Interviewer: The target is the prophage maintenance system killer protein from Methanoregula.

Target sequence: MQDLSLEYIIALQKKVLSHDEQADLRIISEGNLLQLVFRVTMTDDPFSRAALAFWSLCAYPAFREGNRRTAYRLAEEILVSAGCRVDLPCPDVRALVQGIDAFTVEPEDVERAFRNAAVPVSPSGSER

Starting minibinder: MSEEERKIEELQREAERELEALRRAGDPSKKAQRAIRNLEDTLETLERIREILRAERRERGEEQ

This is the structural model for those sequences.
């Protein structure tokens, strides 16, 4: 499993905002980043890890901008490292974010959504 | 004390200040309760990180 770090998440935020020269990259809470890293590090299951990463950054923003996009990209990378990807349409991602904001979606709900949308990363790659 | 330890202590003070302010406000809303829980968890995590850093410094012989 690839090690998760504050530096990794910060670099990911820069990447997801790289096409916007006006983006405000400021970190508004290093504490929220540390807590996210700790929560994910304490969890072994890839879908639980991805769900915690997504939920935590959405519920506890760490950046001035890009929390939502960074959260989803980080979750995708956690799952890809484990041999999976999620094929979740943008409206469904938006619904998860809205539910987190409305206190109706918890990490377990995010995990279920990711598992239901999971697609194996080309396990038939020997067939390419 | 190392620079990493000083940074952790700074974050602890910030979180403690913010937590105290939220508790004084007494807002019963779910948003306030989620923020309080997050700060409580963050303080616990920061303390564990600080203990780890302090133990590492002892192993290097720098605490004297």
């Amino acid at each position: 499993m690839q090690d998760l770090s504050l530096e990794y998440i910060i670099a990911l935020q820069k990447k997801v905002l790289s096409h916007d020269e006006q983006a405000d990259l400021r970190i508004i809470s290093e504490g929220n980043l540390l807590q996210l890293v700790f929560r994910v590090t304490m969890t072994d299951d890839p879908f639980s890890r991805a769900a915690l990463a997504f939920w935590s950054l959405c519920a506890y923003p760490a950046f001035r901008e890009g929390n939502r996009r960074t959260a989803y990209r980080l979750a995708e990378e956690i799952l890809v490292s484990a041999g999976c990807r999620v094929d979740l349409p943008c409206p469904d991602v938006r619904a998860l974010v809205q539910g987190i904001d409305a206190f109706t979606v918890e990490p377990e709900d995010v995990e279920r959504a990711f598992r239901n949308a999971a697609v194996p990363v080309s396990p038939s790659g020997s067939e390419r | 004390m190392s620079e990493e330890e000083r940074k952790i202590e700074e974050l602890q003070r910030e979180a403690e200040r913010e937590l105290e302010a939220l508790r004084r406000a007494g807002d019963p809303s779910k948003k306030a309760q989620r923020a309080i829980r997050n700060l409580e968890d963050t303080l616990e995590t920061l303390e564990r990180i600080r203990e780890i850093l302090r133990a590492e410094r002892r192993e290097r012989g720098e605490e004297q």

Designer: Nothing here is measured; all structures and effects on binding are a model's predictions.

Interviewer: What does p.Ile8Asn/p.Lys31Pro do to the binder?

Designer: It is predicted to bind far worse than the start. Originally, Ile8 in the binder's first helix grazes target Leu34, and Lys31 in its second rests against target Phe103. The mutant cannot be placed reliably. Proline may disrupt the helix, though the changes aren't separated.

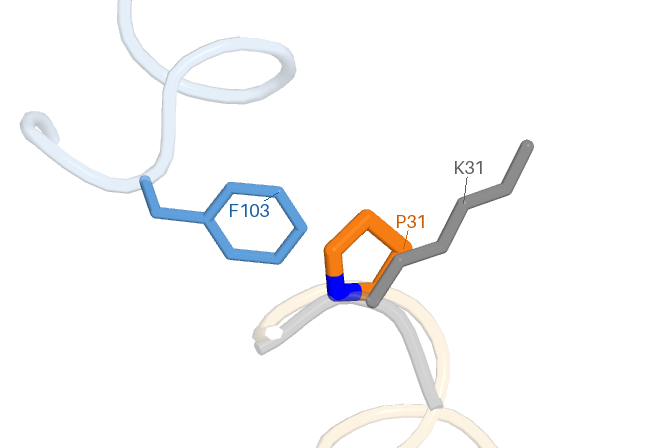
Binder p.Lys31Pro near target Phe103, overlaid on the earlier pose, with the old side chain gray, the new orange and target residues blue. Only one of the repeated predictions is pictured each time, with dashes for its possible hydrogen bonds; some don't hold up in repeat predictions, and the text doesn't count them.

Interviewer: And p.Ile8Val/p.Arg48Phe/p.Ile49Asp?

Designer: Predicted binding is far worse. In the start, binder Ile8 and Ile49 brush target Leu34, while binder Arg48 lies against target Phe38. No dependable arrangement emerges for the mutant. Aspartate's charge beside a greasy leucine is one possible cause.

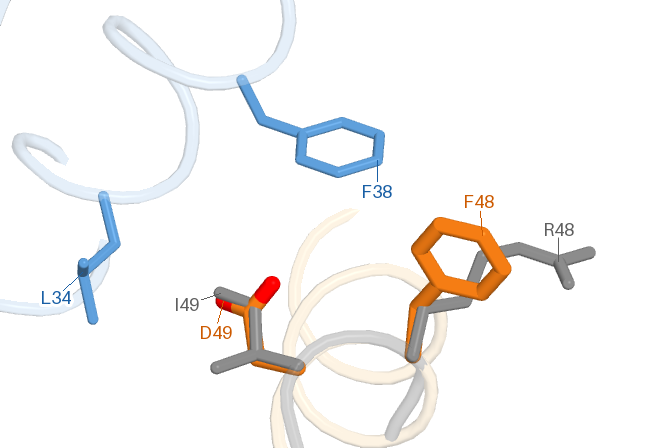
Binder p.Arg48Phe/p.Ile49Asp, overlaid on the earlier pose, with target Leu34 and Phe38.

Interviewer: How does p.Lys7Phe/p.Lys31Ala/p.Arg34Gln fare?

Designer: It is predicted to bind far worse, with its placement uncertain. Besides shortening Lys31, it removes the charge that pairs binder Lys7 with target Glu30. It also replaces binder Arg34, which contacts target Trp55, Ala59, Tyr60 and Phe103 and hydrogen-bonds to the target's Ile100 backbone. Any of these could matter.

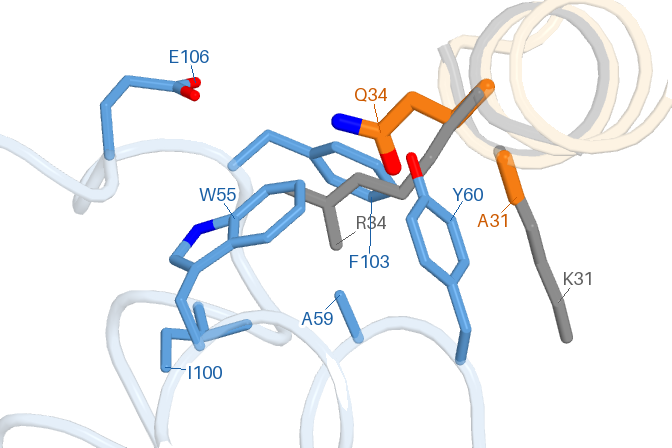
Binder p.Lys31Ala/p.Arg34Gln, overlaid on the earlier pose, with target Trp55, Tyr60, Ile100 and Phe103.

Interviewer: What about p.Lys31Met/p.Asp41His?

Designer: Far worse binding is predicted here too. Binder Lys31 normally meets target Phe103, and Asp41, midway along the binder's second helix, forms a salt bridge with target Arg39. Histidine lacks that negative charge, which may contribute, but the mutant's contacts are unresolved.

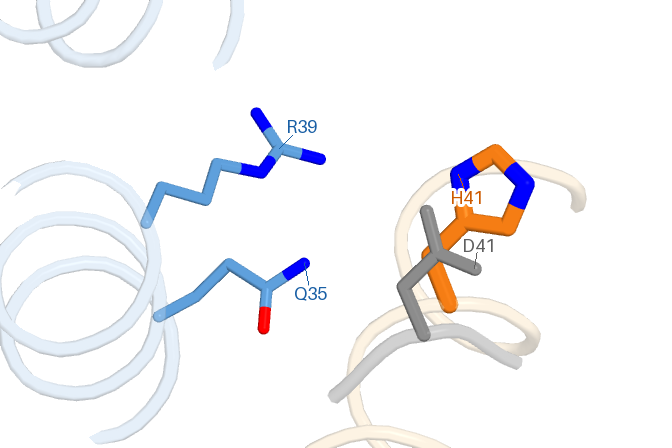
Binder p.Asp41His with target Gln35 and Arg39.

Interviewer: What happens with p.Arg34Ile/p.Thr42Leu?

Designer: It is predicted to bind far worse, so the start remains the current lead. Isoleucine's side chain cannot reproduce the hydrogen bond to target Ile100, and leucine adds bulk where binder Thr42 meets target Gly31. Without a trustworthy structure, either remains a suspect.

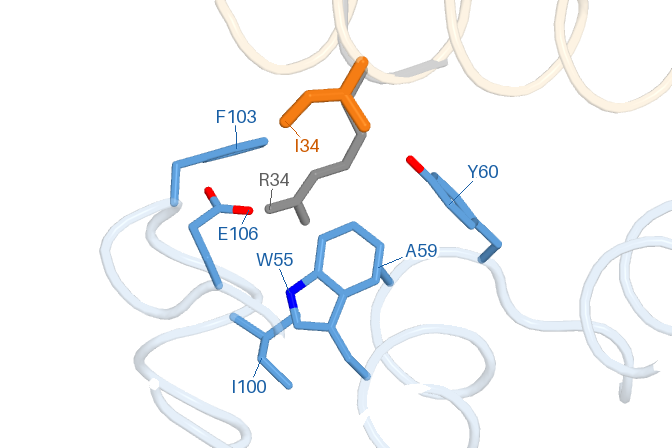
Binder p.Arg34Ile, overlaid on the earlier pose, with target Trp55, Tyr60, Ile100 and Phe103.

Interviewer: And p.Asp41Glu?

Designer: This mutant is predicted to bind better and becomes the current lead. Glutamate keeps the salt bridge to target Arg39, which also gains a hydrogen bond from binder Asn38. Meanwhile, binder Leu11 and Thr42 ease away from target Glu30 and Gly31, respectively. The longer side chain may present the same charge at a more comfortable distance.

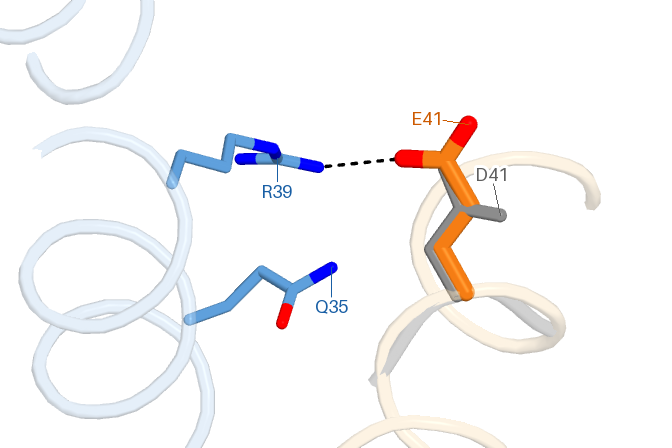
Binder p.Asp41Glu with target Gln35 and Arg39.

Interviewer: How does p.Thr42Gln/p.Glu59Ala compare?

Designer: Predicted binding is better, and both changes carry forward. Binder Thr42 only skims target Gly31 and Gln35, whereas glutamine settles against both and hydrogen-bonds to target Asn32. Binder position 59 has no lasting contact before or after, so glutamine's reach and amide are the likelier explanation, though its effect isn't isolated.

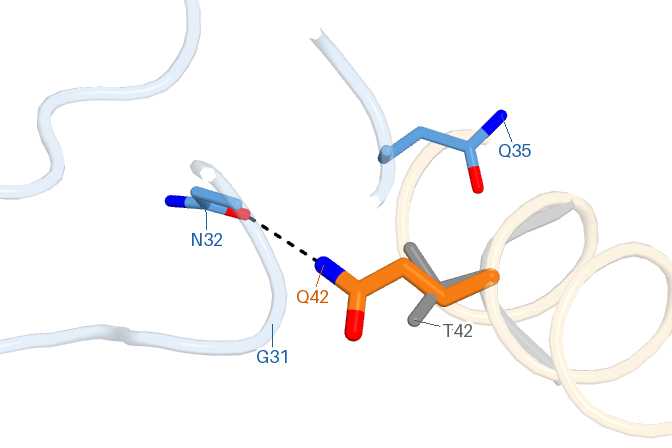
Binder p.Thr42Gln with target Gly31, Asn32 and Gln35.

Interviewer: What comes of p.Arg34Asn/p.Glu41Ala/p.Leu46Ile?

Designer: It is predicted to bind far worse than the current lead. Asparagine retains target Phe103 but loses arginine's contacts with target Ala59, Tyr60 and Ile100. Alanine gives up the salt bridge to target Arg39 and merely grazes target Gln35, while isoleucine loosens the contact with target Leu34. The damage may be shared.

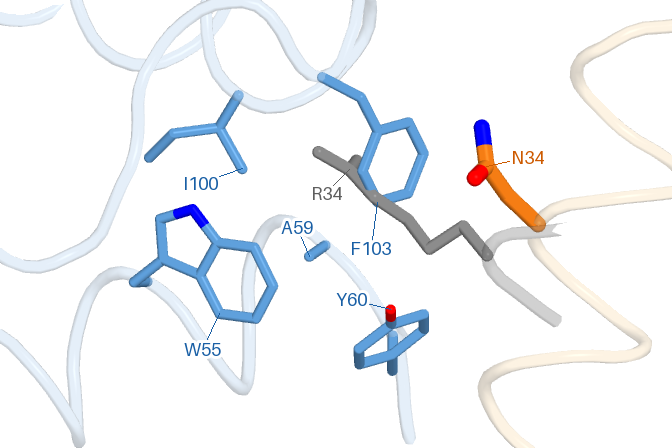
Binder p.Arg34Asn with target Ala59, Tyr60, Ile100 and Phe103.

Interviewer: And p.Arg48Ala?

Designer: Predicted binding is about the same, and the change isn't kept. By now binder Arg48 only brushes target Phe38, and alanine makes no steady contact, so the long side chain seems dispensable.

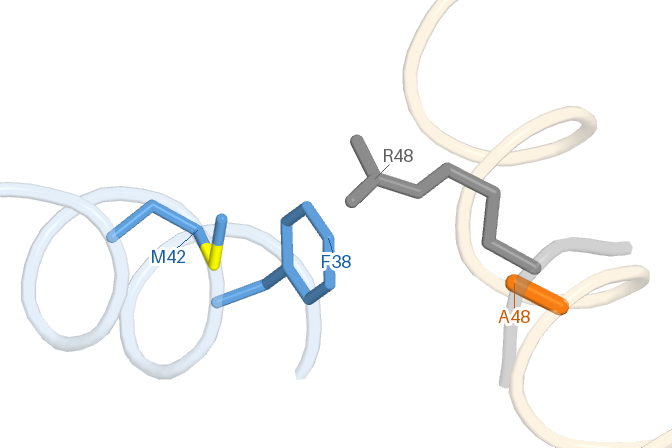
Binder p.Arg48Ala with target Phe38 and Met42.

Interviewer: What does p.Arg34Tyr do?

Designer: The mutant is predicted to bind worse. Tyrosine stays against target Phe103 and finds a hydrogen bond to target Glu106, but loses target Ala59, Tyr60 and the Ile100 backbone. Even among aromatic neighbours, a ring apparently cannot replace arginine's flexible stem and hydrogen-bonding tip.

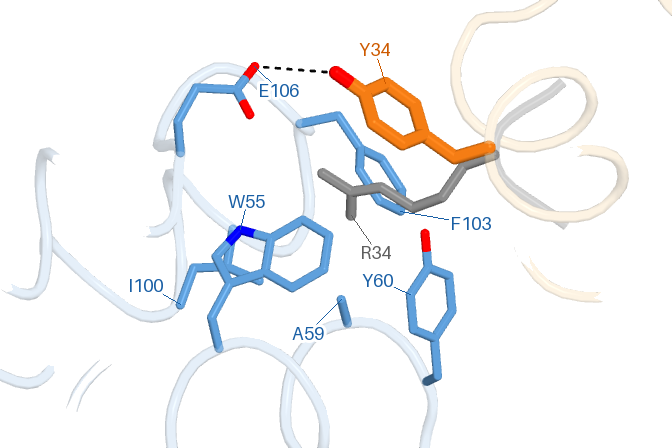
Binder p.Arg34Tyr with target Tyr60, Ile100, Phe103 and Glu106.

Interviewer: How about p.Leu11Phe/p.Lys30Ser?

Designer: Binding is predicted to be far worse, with no reliable placement. In the current lead, binder Leu11 lightly touches target Glu30, Gly31 and Leu34, and binder Lys30 leans on target Phe103. Phenylalanine might crowd the first site, or serine might fall short of the second.

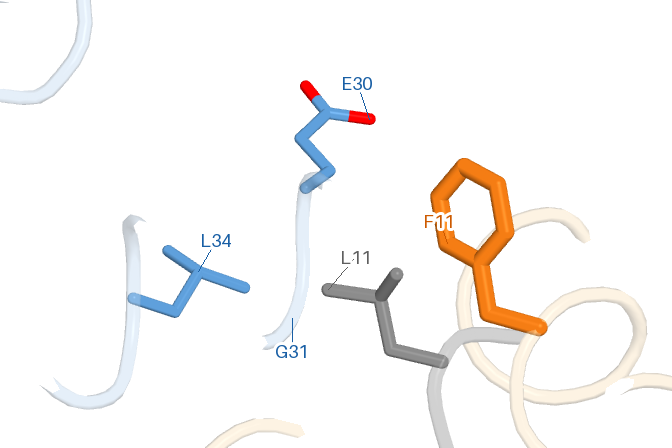
Binder p.Leu11Phe with target Glu30, Gly31 and Leu34.

Interviewer: And p.Thr45His?

Designer: That one is predicted to bind worse. Like threonine, histidine sits against target Gln35 and Phe38 and hydrogen-bonds to the former. However, binder Gln42, a helical turn away, loses its packing against target Gln35, suggesting that the larger ring disturbs the neighbouring fit.

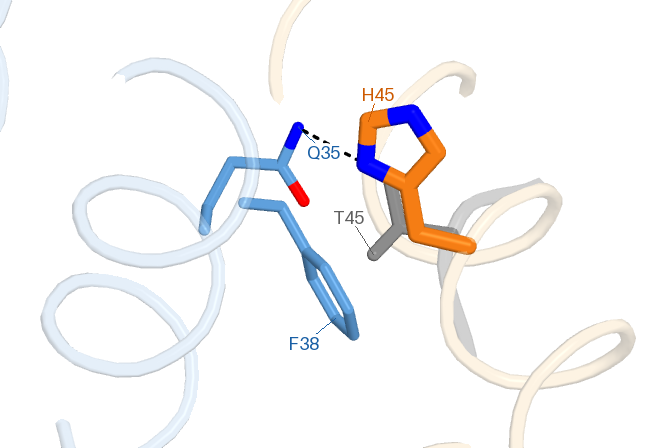
Binder p.Thr45His with target Gln35 and Phe38.

Interviewer: What about p.Gln33Lys/p.Thr45Ala/p.Arg48Ala?

Designer: It is predicted to bind better and takes over as the current lead. Binder Ala45 loses threonine's hydrogen bond but stays against target Gln35 and Phe38, and binder Ala48 now nestles against that same ring. Binder position 33 has no steady contact either way.

Elsewhere, binder Arg37 gains contact with target Trp55 and a salt bridge to target Glu106, and binder Arg34 settles onto target Ile100, although binder Asn38 loses its bond to target Arg39. Smaller side chains may let the helix seat more closely. Since p.Arg48Ala alone is neutral, the gain seems to need at least one of the other changes.

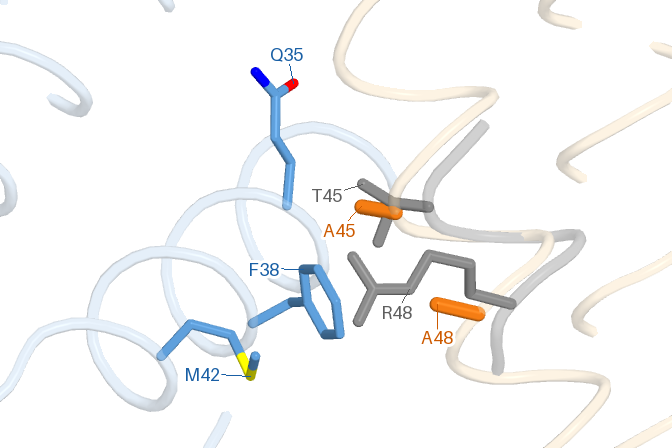
Binder p.Thr45Ala/p.Arg48Ala with target Gln35, Phe38 and Met42.

Interviewer: How does p.Gln42Met/p.Ala45Ile/p.Ile49Ala fare?

Designer: The prediction is far worse binding. Methionine touches target Gly31 and Asn32 without glutamine's hydrogen bond. Isoleucine at binder position 45 keeps alanine's partners, while trimming binder Ile49 abandons target Leu34 and Phe38. Binder Arg37 also loses target Trp55 and Glu106. New contacts, including binder Lys31 with target Phe103, apparently don't compensate, and no single change can be blamed.

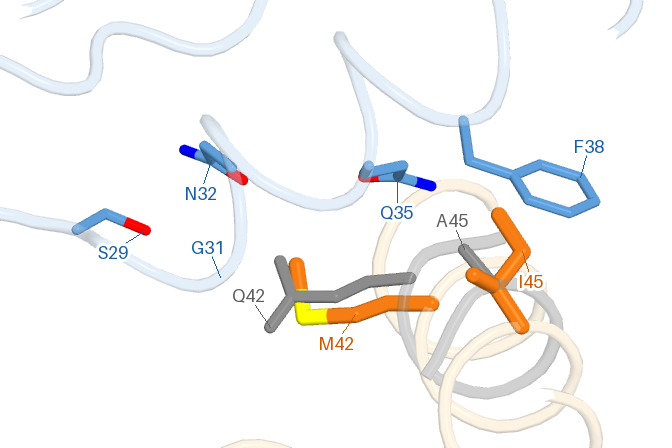
Binder p.Gln42Met/p.Ala45Ile with target Gly31, Asn32, Gln35 and Phe38.

Interviewer: And p.Gln42Asn?

Designer: It is predicted to bind about as well, so the current lead keeps glutamine. Asparagine preserves the contact with target Gly31 and the hydrogen bond to target Asn32, adding one to target Gln35, while binder Glu41 loses its own bond to that residue. Either amide seems to serve.

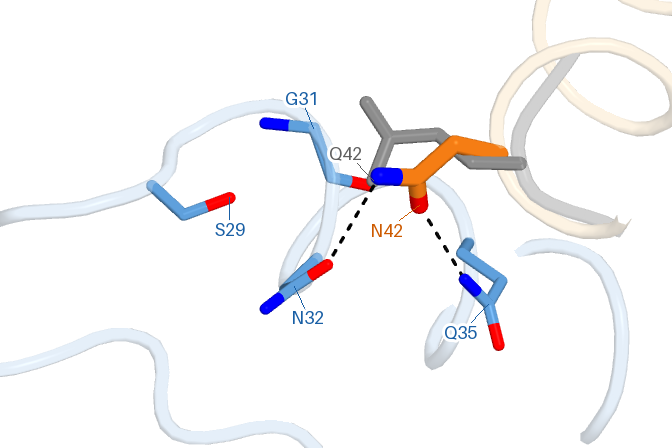
Binder p.Gln42Asn with target Gly31, Asn32 and Gln35.

Interviewer: What happens with p.Leu11Gly/p.Arg37Gln/p.Glu41Gln?

Designer: Predicted binding is far worse, and the mutant's position is uncertain. Neutral glutamines cannot form the salt bridges from binder Arg37 to target Glu106 and from binder Glu41 to target Arg39. Glycine removes a lightly contacting side chain and may also loosen the binder's first helix, so lost charge is only one candidate.

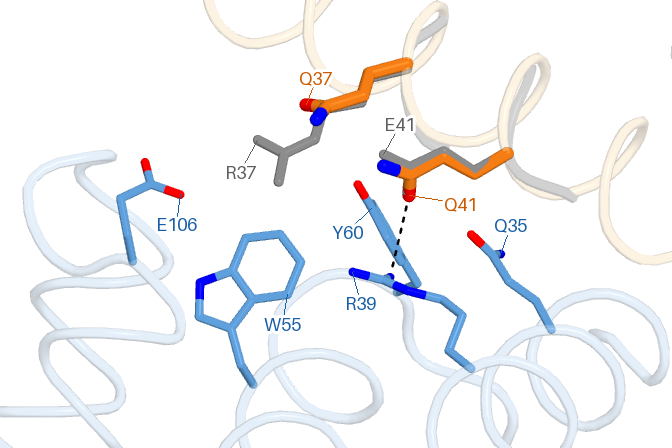
Binder p.Arg37Gln/p.Glu41Gln with target Arg39, Trp55, Tyr60 and Glu106.

Interviewer: What about p.Asn38Glu?

Designer: This change alone is predicted to make binding far worse. Binder Asn38 hydrogen-bonds to target Asn32 and lies against target Tyr60, whereas glutamate yields no convincing complex. The site probably tolerates the added length or charge poorly.

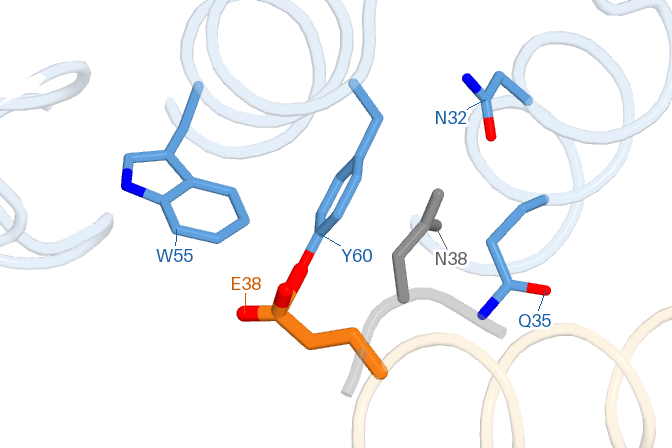
Binder p.Asn38Glu with target Asn32, Gln35, Trp55 and Tyr60.

Interviewer: Which design comes out best overall?

Designer: The one carrying p.Gln33Lys/p.Asp41Glu/p.Thr42Gln/p.Thr45Ala/p.Arg48Ala/p.Glu59Ala. It is predicted to bind far better than the start, with a confidently modelled interface.

Final sequence: MSEEERKIEELQREAERELEALRRAGDPSKKAKRAIRNLEEQLEALEAIREILRAERRARGEEQ

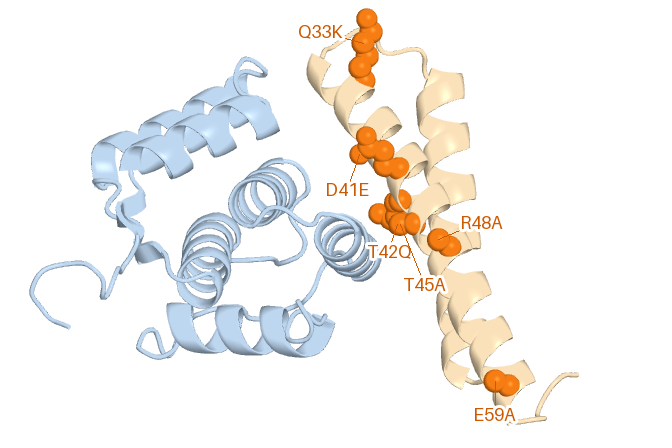
The whole final complex, with the target pale blue, the binder pale orange and side chains that differ from the start as orange spheres.

Interviewer: What does this target want from a binder?

Designer: The predictions favor an interface carried by the binder's second helix, with a polar centre. At binder position 34 they favor arginine, lying against target Ala59, Tyr60 and Phe103 and bonding to the Ile100 backbone there. They favor binder Asn38 and an amide at 42, glutamine or asparagine, both facing target Asn32. At binder position 41, glutamate is preferred over aspartate opposite target Arg39.

Further along, the favored binder has small residues at 45 and 48 against target Phe38, with its hydrophobic Leu46 and Ile49 covering target Leu34. Binder Lys7 and Arg37 pair with target Glu30 and Glu106, respectively, and binder Lys30 rests on target Phe103. Support for these is softer, coming mostly from modelled contacts and combined changes.

The clearest things to avoid in the binder are tyrosine at 34, glutamate at 38 and histidine at 45. With less certainty, the predictions also disfavor other replacements for its Arg34, losing the acid at 41, greasy side chains at 42, alanine or aspartate at 49, and proline in the contacting helix.